# Mutating a helical minibinder against a bacterial YhcG N-terminal domain

The target, from a bacterial YhcG N-terminal domain-containing protein: MEIAHISQEYIQAVKDIKSAILKSRYAAAKQANKELLKLYYSVGGYVSAHSRDGYWGSNAIESIAKGLQQELPGLRGFSARNIKNMRMFYEQWSP

The starting 76-residue minibinder: MTLKEKFEQKVKEAKENVYVATKEQIEIYKRRRNILLIMLADSDPDEPFRPQAKRLVALLEEVIELKEEAYRRNNQ

Folding the sequences together gives this model.
């Protein structure tokens, strides 16, 4: 079985989410860890805008989760299931 | 304003308007609580977001209880 390729349209999403994760990790290392819900809300909003408006294909979130694991080995809390939870968190809590 | 402050403000506003209790509003608060509960269930016990999420769940459960009581009284 070949490793599934991350399509061109998801590469930027992985880069954007990776950047947000690294910025949050740096802040948490120097500050209280009270801002993780803010990170999850932001990731959820990004995912909501791209997946709910029909832009992404059916396995996009799974591909993004795999790409994040490749870019940040040992990353916790960003499984496809958790990213879908972040999307719902944004959607339920946004205005 | 931080995201924590925004979430707590939404809960405070709901408490201030408890006399206005519709079935639709109660379901909104339940959905907000429910997604936090799902995130807690899917996370490791040591994840740093959990204390804030638990606090928000407790506040939402208080709001839901108050609004359900008000709805029941207004519709009996």

The site is largely helical. Target Leu36, Leu37, Tyr40, Tyr41, Phe89 and Trp93 offer a hydrophobic surface to the binder's three helices, while target Arg76 and Arg81 pair with binder aspartates.

All structures and binding outcomes here come from computed models of the interface, not from measurement. Each candidate is made from, and compared with, the best design so far, called the baseline. Mutations always refer to the binder.

## Glu47Asp/Gln52Met/Arg55Lys

Loop residue Glu47 grazes target Tyr40, Arg76 and Gly77. In helix 3, Gln52 rests against target Leu37, and Arg55 has no persistent partner. The candidate underperforms in silico. Asp47 hydrogen-bonds to Tyr40, Met52 adds target Lys34, and binder Pro48 and Pro51 gain contacts with target Asn33, so the contacts do not explain the loss.

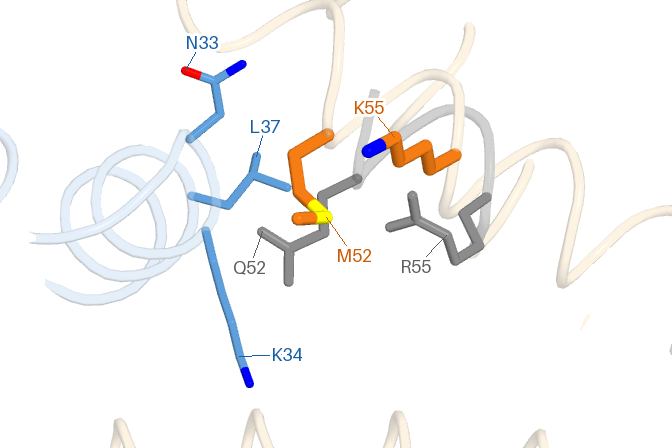
Gln52Met and Arg55Lys near target Asn33, Lys34 and Leu37, with old side chains gray, new ones orange and target residues blue. The close-ups each come from a single predicted structure, whose polar contacts are dashed; the text goes by what most predictions agree on, which may be fewer bonds.

## Thr2Ser

Thr2, just before helix 1, brushes target Glu35. Predicted affinity is essentially unchanged, and the baseline stays. Serine makes no lasting contact, suggesting that the original one matters little.

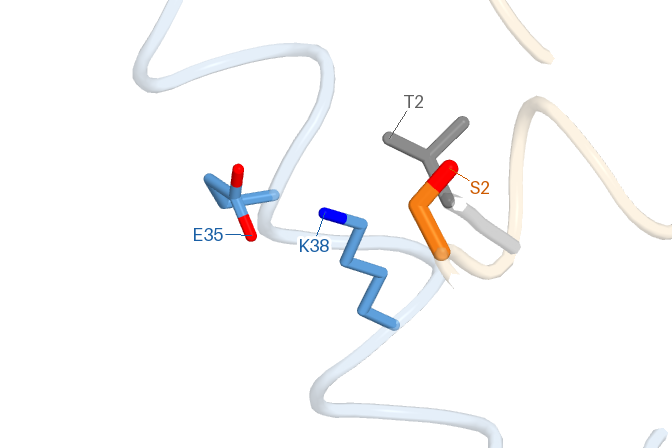
Thr2Ser beside target Glu35 and Lys38.

## Ile38Met

Ile38 in helix 2 makes only glancing contact with target Asn85. The mutant is predicted to bind far worse. It cannot be docked reliably; perhaps the branched isoleucine supports local packing in a way its slight target contact does not reveal.

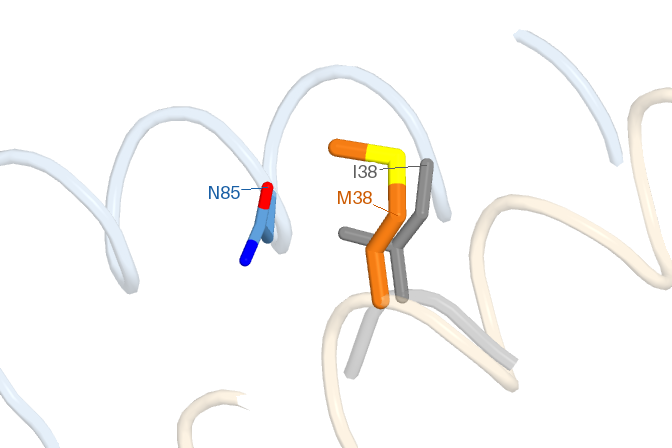
Ile38Met, overlaid on the baseline pose, near target Asn85.

## Val18Ala/Ile38Glu/Pro48Glu

Loop residue Val18 has no stable target contact, Ile38 skims target Asn85, and loop residue Pro48 lies against target Asn33 and Leu36. Predicted affinity is much lower, with no trustworthy pose. Either new charge may be poorly accommodated, but the mutations cannot be separated.

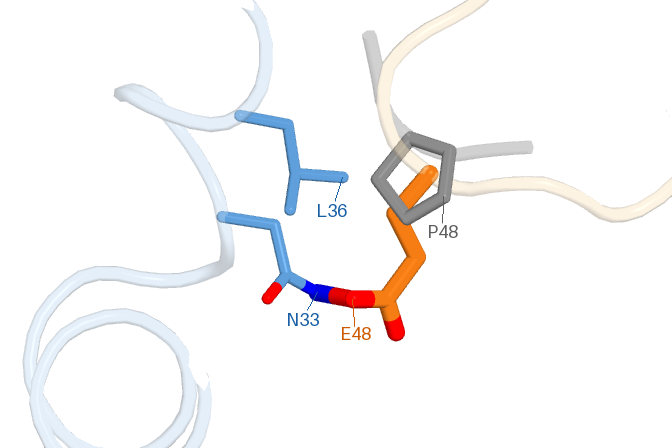
Pro48Glu with target Asn33 and Leu36.

## Tyr19His

Tyr19 sits in the loop between helices 1 and 2, without a regular target partner. This mutation is expected to enhance affinity greatly, and the candidate becomes the baseline. His19 also stays clear of the target, and binder Asp44 even loses its packing against target Arg76. The contacts do not account for the gain, which may arise through the binder's own conformation.

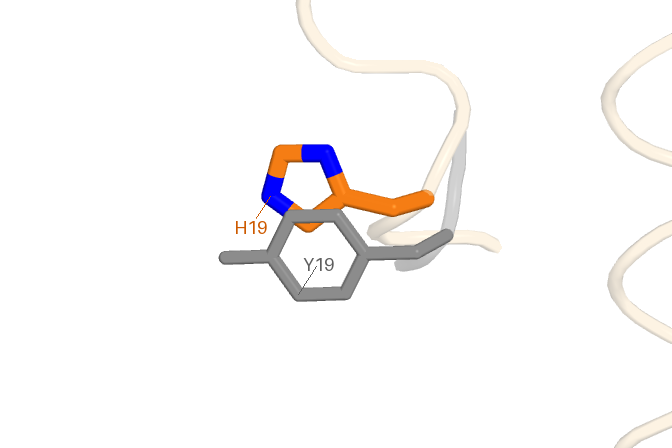
Tyr19His, with no target residue close enough to draw.

## Ile35Tyr/Leu36Ile/Met39Gln

These helix 2 residues all meet target Phe89. Ile35 also touches target Asn85, Met88 and Gln92, and Leu36 reaches target Trp93. The candidate underperforms badly in silico and has no dependable pose. Added bulk, altered branching and a polar amide could each upset this hydrophobic cluster.

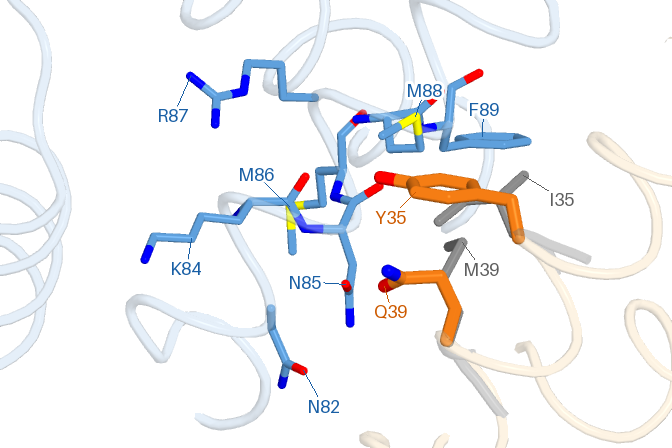
Ile35Tyr and Met39Gln, overlaid on the baseline pose, near target Asn85, Met88 and Phe89.

## Gln52Met

The substitution for Gln52, which contacts target Leu37, now comes alone, on the His19 baseline. Predicted affinity falls sharply. Met52 still lies against Leu37, so the contacts offer no explanation. The mutation may also have contributed to the first candidate's loss.

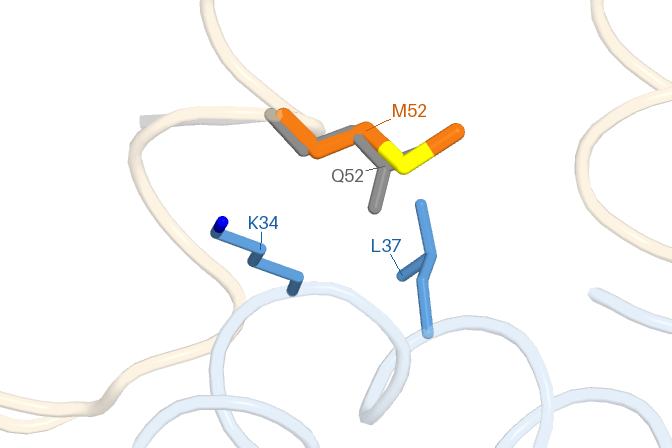
Gln52Met beside target Lys34 and Leu37.

## Lys4Phe/Val11Leu/Glu47Asp

In helix 1, Lys4 brushes target Lys34 and Val11 leans on target Trp93; Glu47 lies loosely by target Tyr40, Arg76 and Gly77. The candidate outperforms the baseline in silico and replaces it, carrying all three mutations forward.

Phe4 lightly touches target Leu37, Leu11 only grazes Trp93, and Asp47 hydrogen-bonds to Tyr40. Binder Met39 gains Tyr40, while binder Phe49 loses Leu37. Better engagement of Tyr40 is a plausible reason, but no mutation is isolated, and the same hydrogen bond appeared in the first candidate, which lost ground.

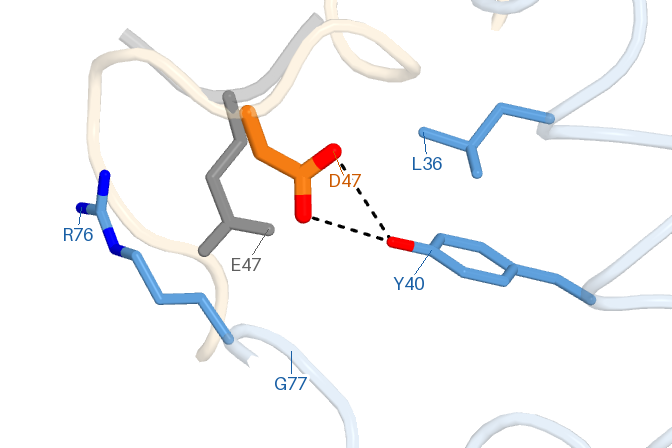
Glu47Asp among target Leu36, Tyr40, Arg76 and Gly77.

## Arg32Tyr

Arg32 in helix 2 lies along target Gln92 and Trp93. Its side chain hydrogen-bonds to the Gln92 backbone, and its own backbone bonds to Trp93. With tyrosine, the design is predicted to bind much worse. No reliable pose emerges, possibly because a rigid ring cannot reproduce arginine's reach and bonding geometry.

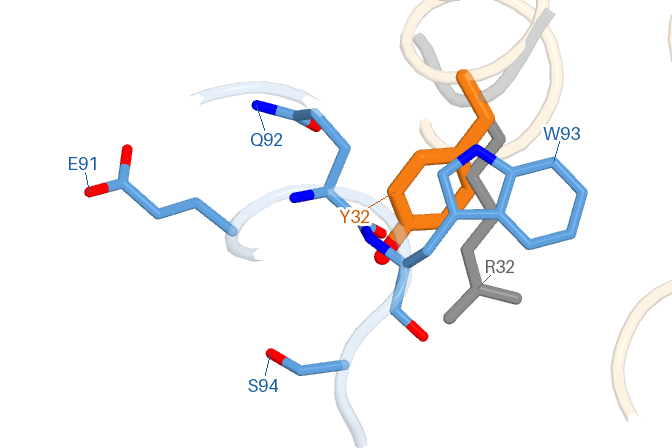
Arg32Tyr, overlaid on the baseline pose, near target Gln92, Trp93 and Ser94.

## Arg32Met

Methionine, also long and flexible, replaces the same arginine against target Gln92 and Trp93. Predicted affinity is far lower, and the placement is uncertain. Methionine cannot donate a side-chain hydrogen bond, so nonpolar packing alone seems insufficient.

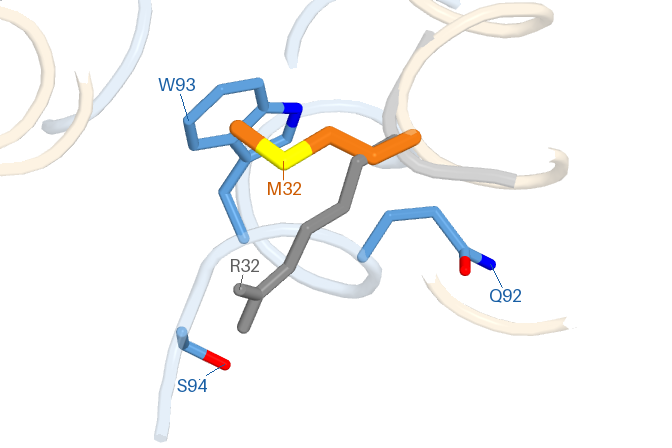
Arg32Met, overlaid on the baseline pose, beside target Gln92, Trp93 and Ser94.

## Phe7Glu/Met39Val/Pro48Ile

Phe7 in helix 1 nestles among target Leu37, Tyr41, Phe89 and Trp93. Met39 spans target Tyr40 and Phe89, and Pro48 meets target Asn33 and Leu36. The combination is expected to reduce affinity severely, and gives no credible pose. A carboxylate in that aromatic pocket is the obvious suspect, though the other mutations may contribute.

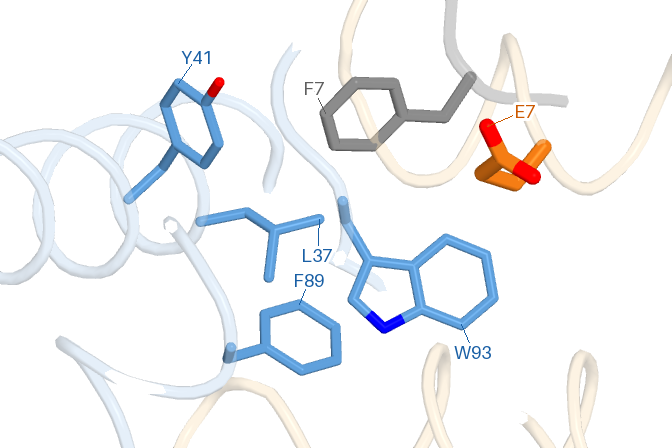
Phe7Glu among target Leu37, Tyr41, Phe89 and Trp93.

## Arg32Leu/Phe49Ile/Leu60Ile

Arg32 engages target Gln92 and Trp93. In helix 3, Phe49 covers target Leu36 and Tyr40, and Leu60 contacts Trp93. This candidate underperforms heavily in silico, without a settled binding mode. Losing the arginine could be enough, so the two isoleucines cannot be judged.

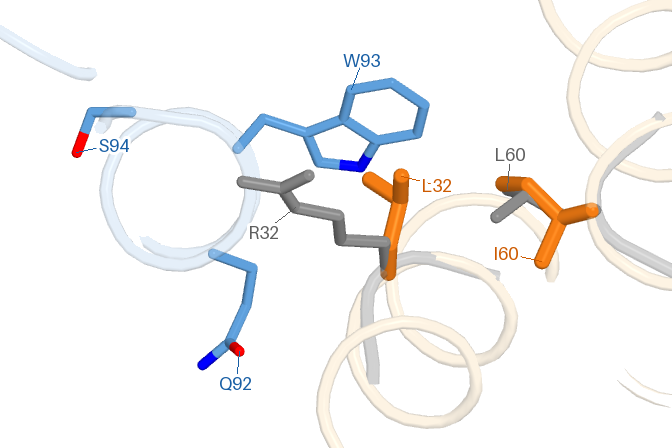
Arg32Leu and Leu60Ile, overlaid on the baseline pose, around target Gln92, Trp93 and Ser94.

## Leu3Pro/Arg32Ala/Pro48Tyr

Leu3 in helix 1 contacts target Leu37, Lys38 and Tyr41, Arg32 bonds to target Gln92, and Pro48 sits by target Asn33 and Leu36. Predicted affinity drops steeply, and the model cannot place the binder with confidence. Alanine removes the arginine's side-chain interactions, and proline may compound that by replacing leucine's packing surface.

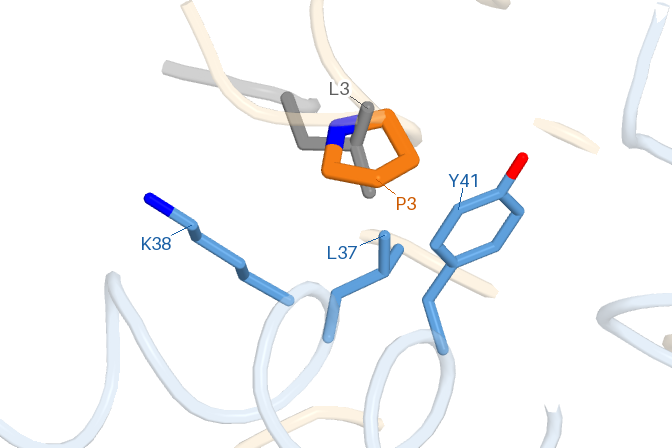
Leu3Pro, overlaid on the baseline pose, near target Leu37, Lys38 and Tyr41.

## Pro48Met

Here Pro48, against target Asn33 and Leu36, changes alone. The candidate performs about equally in silico, and the baseline is kept. Met48 retains Asn33 but loses Leu36, while binder Asp47 gains packing against target Tyr40, perhaps in compensation. Proline itself appears dispensable.

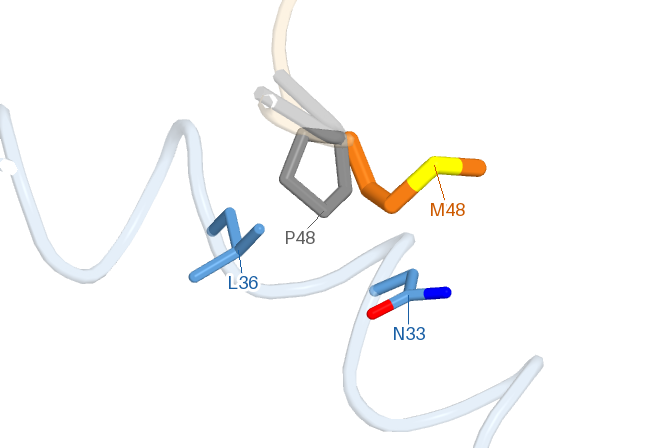
Pro48Met with target Asn33 and Leu36.

## Arg32Trp

Tryptophan takes the place of Arg32 alongside target Gln92 and Trp93. The mutant is predicted to bind far worse, and no convincing pose is found. Although indole can donate a hydrogen bond, it probably cannot position that donor as arginine does.

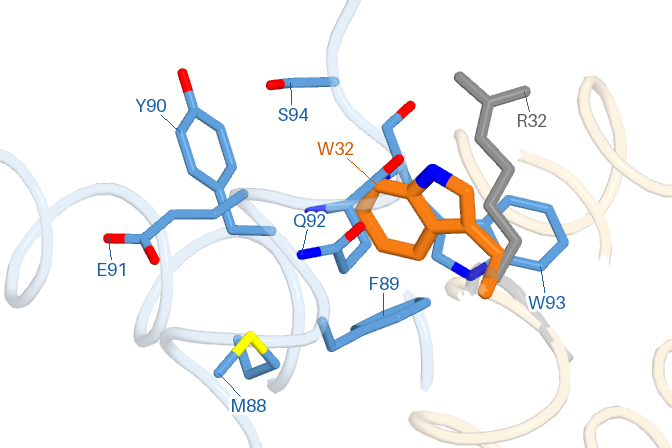
Arg32Trp, overlaid on the baseline pose, by target Met88 through Ser94.

## Ile35Leu/Leu36Gln/Met39Arg

Ile35, Leu36 and Met39 surround target Phe89, with Leu36 extending to target Trp93 and Met39 to target Tyr40. These mutations are expected to reduce affinity greatly, and leave the pose unresolved. An amide and a positive charge probably suit this nonpolar patch poorly, though individual effects are unknown.

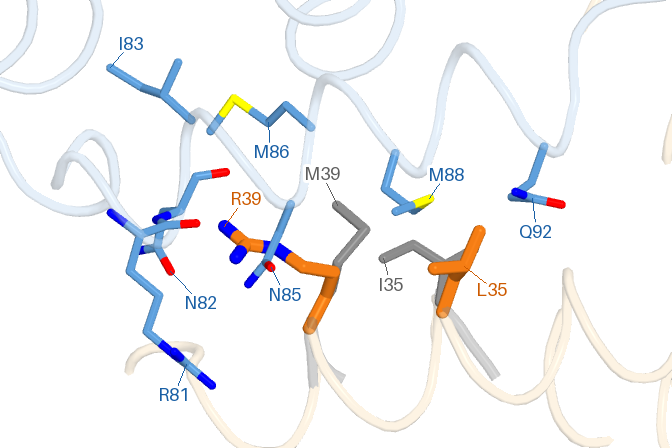
Ile35Leu and Met39Arg, overlaid on the baseline pose, near target Arg81, Asn85, Met88 and Gln92.

## Leu3Glu/Phe49Arg/Leu56Ile

Leu3 rests against target Leu37, Lys38 and Tyr41, Phe49 against target Leu36 and Tyr40, and Leu56, in helix 3, against target Trp93. Predicted affinity is much lower, with no reliable docking. Placing charges on hydrophobic surfaces is a likely cause, but none of the mutations is tested alone.

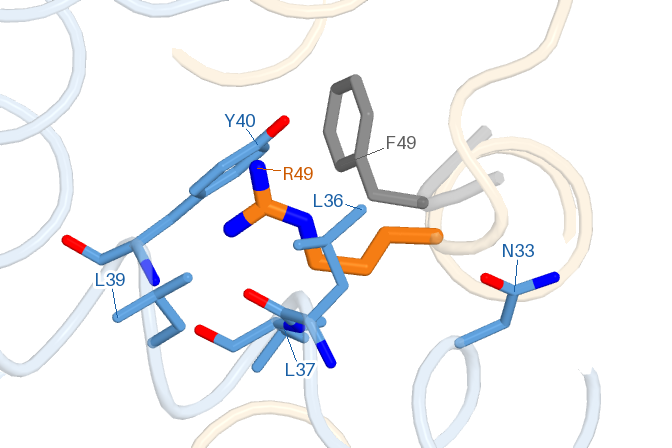
Phe49Arg, overlaid on the baseline pose, near target Leu36, Leu37 and Tyr40.

## The best design and what the target favors

The best design carries Lys4Phe/Val11Leu/Tyr19His/Glu47Asp. It has a confidently modelled interface and is predicted to bind far better than the start.

Its sequence: MTLFEKFEQKLKEAKENVHVATKEQIEIYKRRRNILLIMLADSDPDDPFRPQAKRLVALLEEVIELKEEAYRRNNQ

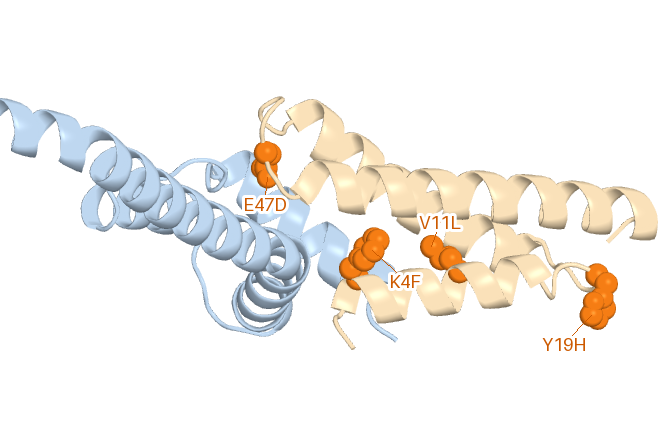
The final complex, with the target pale blue, the binder pale orange and side chains that differ from the start as orange spheres.

The predictions favor a hydrophobic center: binder Leu3 and Phe7 against target Leu37 and Tyr41; binder Ile35, Leu36 and Met39 around target Phe89; binder Phe49 over target Leu36 and Tyr40; and binder Leu56 and Leu60 against target Trp93. Candidates with polar or charged replacements in this center all fare poorly, although always with several mutations at once.

At the rim they favor specific polar partners. Binder Arg32, bonded to the target's Gln92 backbone, is the clearest case, since no replacement tried preserves predicted affinity. Binder Asp42 pairs with target Arg81 and Asn85, and binder Asp44 and Asp46 with target Arg76, though these aspartates are never varied. Binder Asp47 bonds to target Tyr40, with its separate benefit unproven.

Elsewhere in the binder, the models favor keeping Ile38 and Gln52 and avoiding methionine at either, while tolerating serine at position 2 and methionine at 48. They strongly prefer histidine to tyrosine at 19, so positions away from the interface deserve attention too.